The target is carbon monoxide dehydrogenase from Pyrobaculum, or possibly one domain of it.

Target sequence: MKVDESGQFHVDKPPAKVVELLTKPEVVARLIPGVSKVEKAGDEYVGEAVVKLGHLSGKMATRFKYAEVRDDGVVITGRATGMQTTADFKIEVAVKPSGGGSLVDWRFQGEARGLAATLAPSVVKGALRKMAEEAAQNLAQYINSLQ

Starting minibinder sequence: MSAKEALEEAAQRVLEAVKKGSPAVFELAKEASDAAEALIRERAEGPNTEEFRLKFVEAMVGLEQVSQEFKDGVEEAREAFKEFRTALERFANS

The predicted pose of the binder on its target:
Amino acid sequence: MKVDESGQFHVDKPPAKVVELLTKPEVVARLIPGVSKVEKAGDEYVGEAVVKLGHLSGKMATRFKYAEVRDDGVVITGRATGMQTTADFKIEVAVKPSGGGSLVDWRFQGEARGLAATLAPSVVKGALRKMAEEAAQNLAQYINSLQ
Amino acid sequence: MSAKEALEEAAQRVLEAVKKGSPAVFELAKEASDAAEALIRERAEGPNTEEFRLKFVEAMVGLEQVSQEFKDGVEEAREAFKEFRTALERFANS
């Protein structure tokens, strides 16, 4: 099953600072609820998150990499595996000047396959959508909290 | 055979594959078999379809974790778990 979510938010930091932060894997890891630290493994970053699907909670091993890094954004691709379910994802972030800060456009595309995606597809779709929206909120709060 | 019958047979094969294992492994297998039976009944009659199916997901995840602790010695059980998962996916998509 597939999810395609997008949105935008404003932050009070210039675009160059926002892109700089997005190239730090530890910043990206903070966006995932229940995340542990990420570690580098070749050209990938490996971590673990706790994911809720309705009443069920489970650990999901996550791998991601920067597919593209630009002066005005990033593209991140990855895979999360757990609860006998796999989710492949792509995250696109574009950063534009806006007033004295930045307007951040984001897009999350995910595809889930496996046990939970087959038995409870609308719960999995809702969880993916909620995680994408929470990650965007966490990023905005983090950036706006910096000096 | 039907998706329902395939699921019922796969659940029974899991129980047989683990019946001589630890009591904890057998109890997880029984929970997964009971969840499969409830899923079949729910398809015909029940409300809360996906919430109920998540209980089955939880049982199957527990079974797989325990079966992986049976290193190298339980190929029959691993095959039975794989077949059970396949039959379940077939039933859910039917």

All structures and binding effects described here come from computation, not from experiment.

The first variant carries L54→F and E64→D in the binder's third helix. The starting design has no reliable placement on the target, so neither old residue has assignable contacts. Computed binding goes up, and the variant becomes the running best. F54 rests against target L53, G54, A120 and V123, while D64 only grazes target Q84. The larger ring plausibly fills a nonpolar patch better than leucine, although the two mutations are not tested separately.

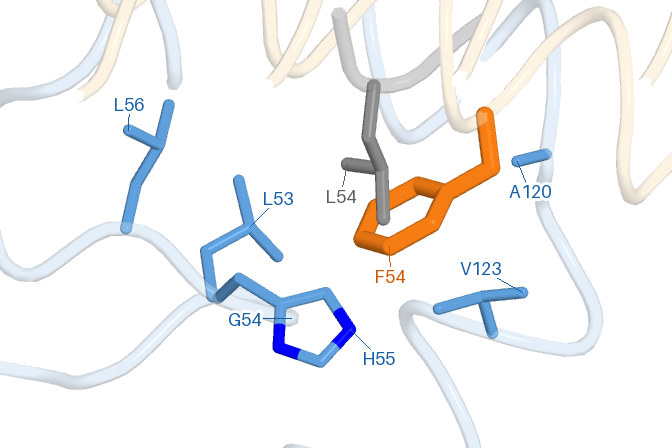
L54→F near target L53, G54, A120 and V123, with the old side chain gray, the new one orange and target residues blue. In every panel, a dashed line is a polar contact in that particular model; only those that persist from model to model count as bonds in the text.

Next comes E50→M. Binder E50 lies against target A120 and S122, hydrogen bonding to S122 and to the backbone of S122 and V123. By the model, this variant is far less likely to bind, and it has no dependable position on the target. Methionine has a similar length but no carboxylate, which suggests that the hydrogen bonds are what matter.

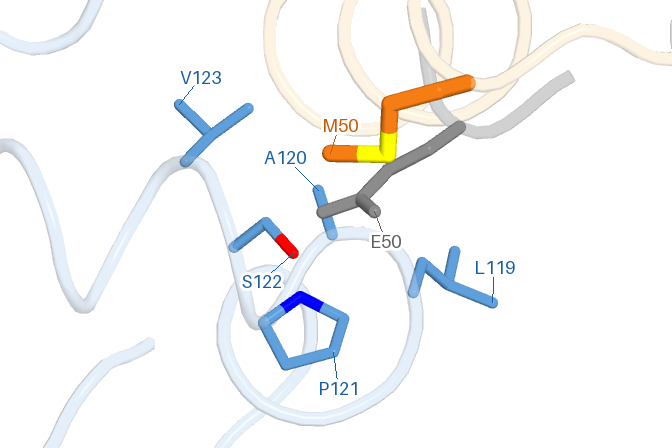
E50→M overlaid on the running best's pose, beside target A120, S122 and V123.

V61→I and Q65→F alter a valine that touches target L56 and M83 and a glutamine that hydrogen bonds to the backbone of target S57. The pair is computed to be strongly unfavorable, leaving no clear complex. Phenylalanine cannot make glutamine's bond and adds bulk, but either mutation could be responsible.

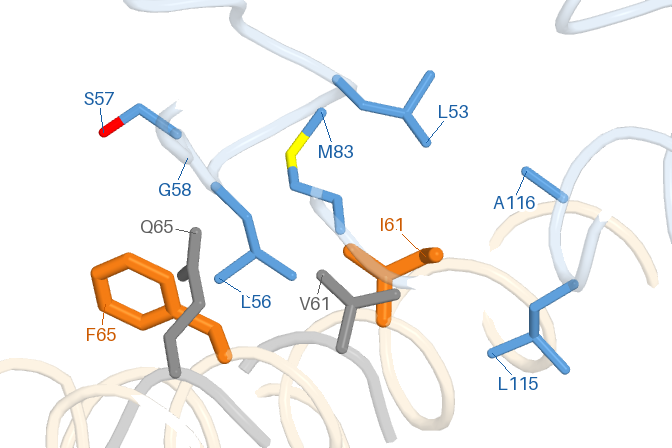
V61→I and Q65→F with target L56, S57 and M83.

F54→S replaces the ring lying on target L53, G54, A120 and V123, while E69→T changes a residue that only brushes target K59. Computed binding goes down sharply, and the placement becomes uncertain. Loss of the ring is the likelier cause, since a small, polar serine would leave that patch largely uncovered.

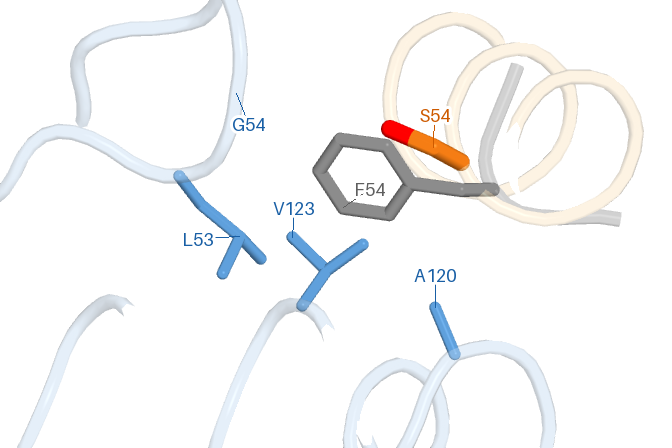
F54→S facing target L53, G54, A120 and V123.

Q12→R, in the binder's first helix, is paired with E89→M in its fourth. Neither old residue makes lasting contact with the target. The model finds this variant much less likely to bind and cannot place it reliably. Interface contacts do not explain the result.

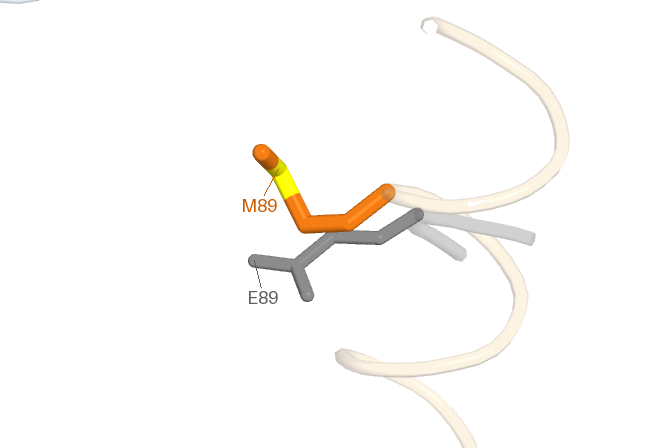
E89→M overlaid on the running best's pose, with no target residue near enough to show.

Another variant introduces two aspartates, E50→D and F54→D. E50 holds the hydrogen bonds to target S122 and V123, and F54 covers the patch around target L53. The combination is computed to be highly unfavorable, with no settled pose. The shorter acid may not reach its partners from position 50, and at position 54 it would put a charge against nonpolar surface.

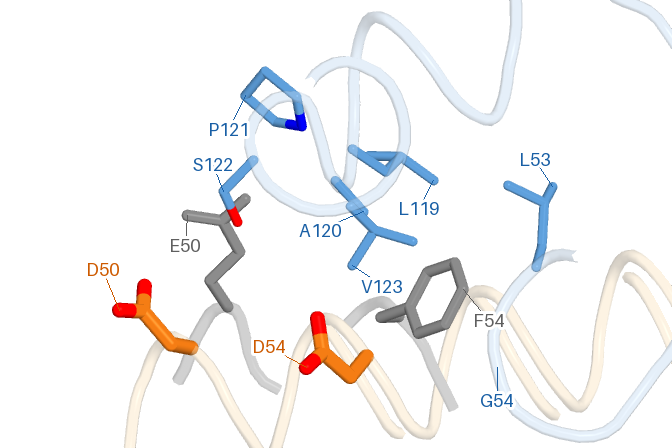
F54→D and E50→D near target L53, G54, A120, S122 and V123.

E50→D is then combined with D64→S, changing the glutamate bonded to target S122 and V123 and the aspartate that skims target Q84. Computed binding goes far down, and no firm interface emerges. Because D64 makes so little contact, suspicion falls on position 50, where keeping the charge may be insufficient without glutamate's reach.

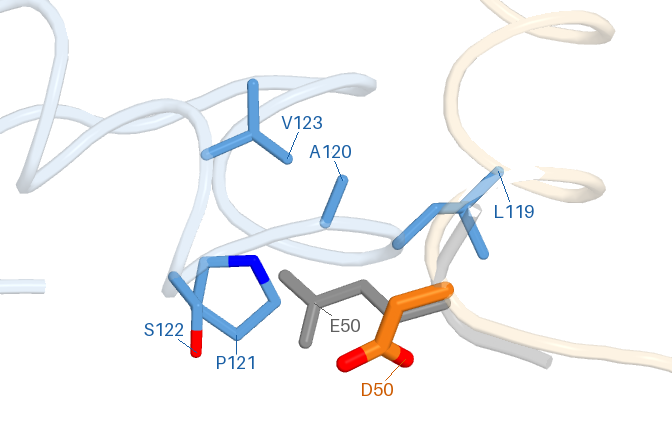
E50→D superimposed on the running best's pose, next to target A120, S122 and V123.

E50→I and F54→S change the binder's hydrogen bonding partner for target S122 and V123 together with its ring on target L53 and G54. This variant is far less likely to bind, by the model, and its position is unresolved. Isoleucine offers no side-chain hydrogen bonds and serine little nonpolar surface, so both are probably mismatched to their sites.

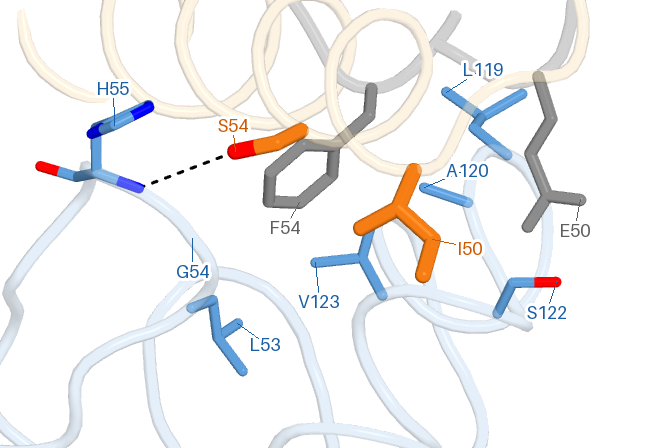
F54→S and E50→I among target L53, G54, A120, S122 and V123.

Q12→R and V61→I now appear together. Q12 has no lasting target contact, and V61 touches target L56 and M83. The pair is computed to be favorable and joins F54 and D64 in the running best. R12 stays out of contact, while I61 keeps valine's partners and adds target Q84. A hydrogen bond from the binder's M60 backbone to that glutamine is lost.

Isoleucine's extra carbon probably improves the packing, though a contribution from R12 cannot be excluded. The result also points to Q65→F and E89→M as the likelier causes of the earlier losses involving these mutations.

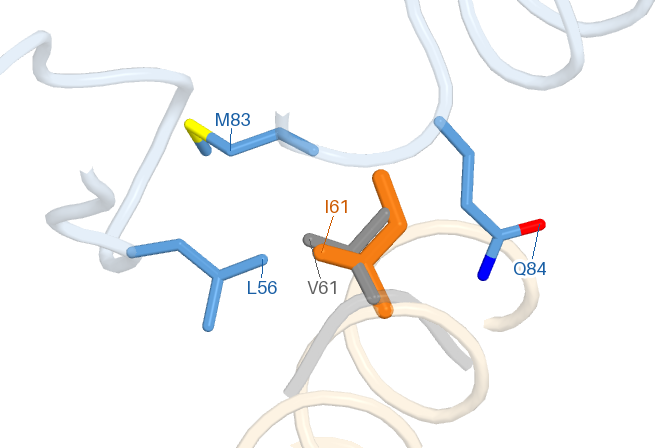
V61→I beside target L56, M83 and Q84.

I61→L and D64→M follow. I61 sits against target L56, M83 and Q84, and D64 just reaches that same Q84. Computed binding goes down steeply, with no trustworthy pose. Position 61 may need branching close to the backbone, which valine and isoleucine have and leucine lacks. Alternatively, the long methionine may crowd the target.

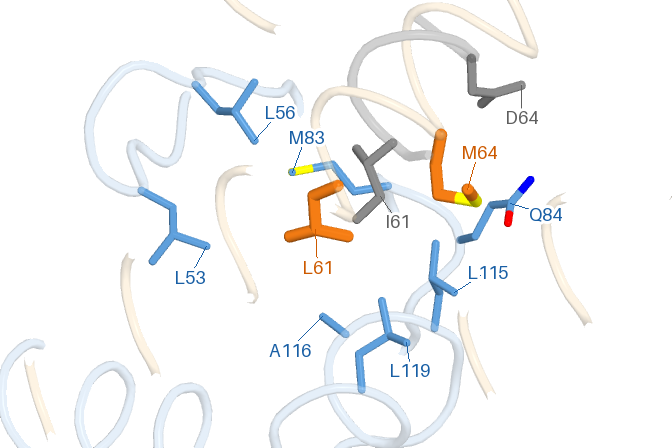
I61→L and D64→M near target L56, M83, Q84 and L115.

R53→Q and F56→W change two binder residues that lean on target L119, with R53 also hydrogen bonding to its backbone. The variant is computed to be very unfavorable and cannot be placed with confidence. Glutamine may be too short to keep the bond, or tryptophan too large for the space.

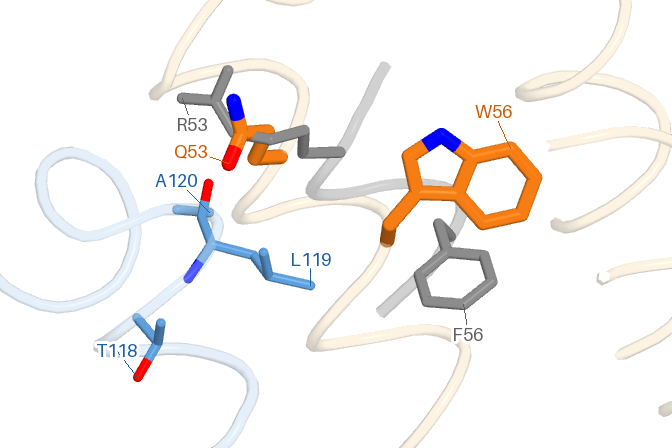
R53→Q and F56→W overlaid on the running best's pose, with target T118, L119 and A120.

V57→A and D64→G both remove side-chain atoms. V57 contacts target L115, A116 and L119, and D64 lightly touches target Q84. By the model, the variant is more likely to bind, and both mutations enter the running best. A57 retains target L115 and A116 but loses L119, and G64 still grazes Q84. Binder E50 now also rests against target V123, and binder M60 regains its backbone hydrogen bond to target Q84. Smaller residues may let the helix settle more closely, though neither mutation can be credited alone.

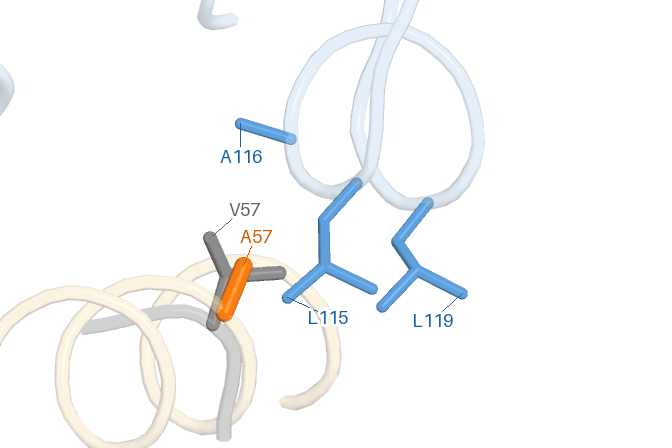
V57→A opposite target L115, A116 and L119.

In the binder's fourth helix, R85→K and E89→M replace residues with no persistent target contact. Computed binding goes down a long way, and the pose is no longer defined. The contacts offer no explanation, but E89→M has now featured in two large losses.

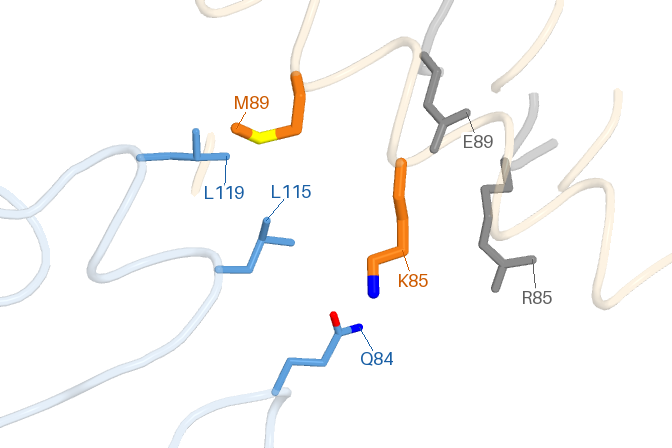
R85→K and E89→M superimposed on the running best's pose, with target Q84, L115 and L119.

E50→H and Q65→E alter two hydrogen bonding residues: E50 engages target S122 and V123, and Q65 the backbone of target S57. The model rates this variant much less likely to bind and finds no reliable arrangement. Histidine probably cannot reproduce the carboxylate's bonds, consistent with the other replacements of E50, although the new charge at position 65 may also contribute.

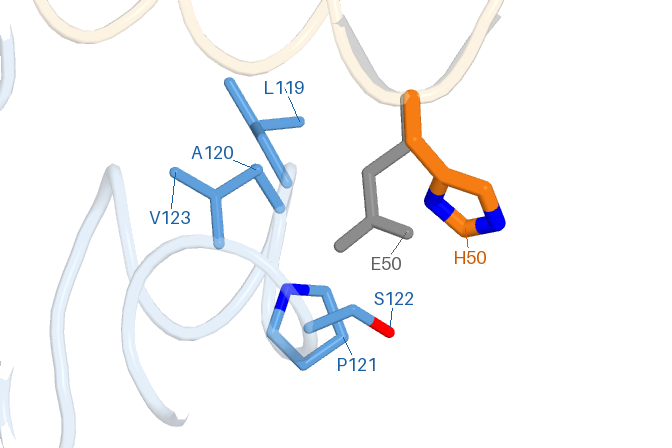
E50→H overlaid on the running best's pose, near target A120, S122 and V123.

E89→M is next made alone, at a binder position with no regular target partner. It is computed to be strongly unfavorable and leaves the placement uncertain, so in this design the mutation suffices for a large loss. No interface contact accounts for it. The glutamate might support the binder's own fold, but that is conjecture.

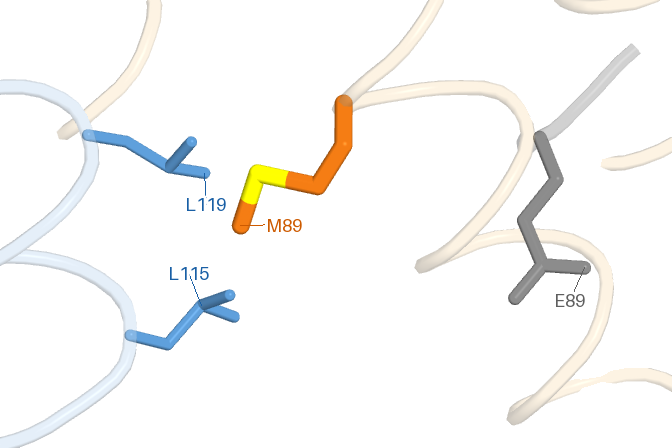
E89→M laid over the running best's pose, with target L115 and L119.

K55→R exchanges one positive residue for another in the binder's third helix, where the lysine makes no sustained target contact. Computed binding goes up, and the mutation is kept in the running best. R55 only brushes target G54 and H55, but the binder's second helix gains contacts: E31 meets target H55 and L56, and D34 meets H55. Binder Q65 loses its hydrogen bond to target S57, so that bond appears dispensable here. The benefit may be indirect, with arginine helping the second helix to engage.

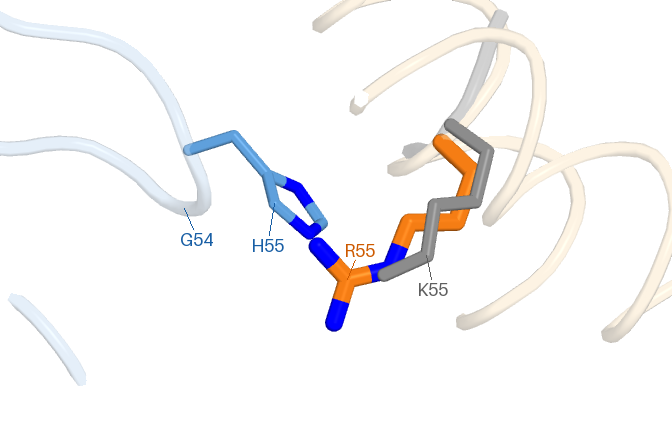
K55→R next to target G54 and H55.

This variant is the best overall and, by the model, far more likely to bind than the starting design. It carries Q12→R, L54→F, K55→R, V57→A, V61→I and E64→G, the last by way of aspartate.

Final sequence: MSAKEALEEAARRVLEAVKKGSPAVFELAKEASDAAEALIRERAEGPNTEEFRFRFAEAMIGLGQVSQEFKDGVEEAREAFKEFRTALERFANS

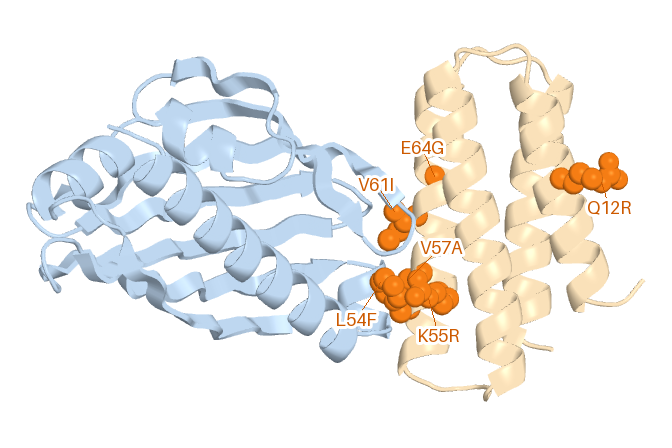
The final complex, with the target pale blue, the binder pale orange and side chains that differ from the start as orange spheres.

For this target, the predictions favor a binder helix that combines fitted nonpolar side chains with hydrogen bonds to the target's backbone. The preferred packing uses phenylalanine at 54 against target L53, G54, A120 and V123, a small alanine at 57 against target L115 and A116, and isoleucine at 61 against target L56, M83 and Q84. Binder F56 and M60 cover target L119 and L115, respectively.

The favored polar residues are glutamate at 50, bonding to target S122 and V123, arginine at 53, bonding to target L119, and arginine at 55 on the rim. Binder E58 and E31 also hydrogen bond to target H55 and S57, respectively, though neither is tested by mutation.

The predictions argue against replacing E50, placing a small polar or charged residue at 54, or putting methionine at 89, even though that position lies outside the interface. Leucine at 61, methionine at 64, glutamine at 53, tryptophan at 56 and phenylalanine at 65 are also suspect, with the caution that each is seen only alongside another mutation.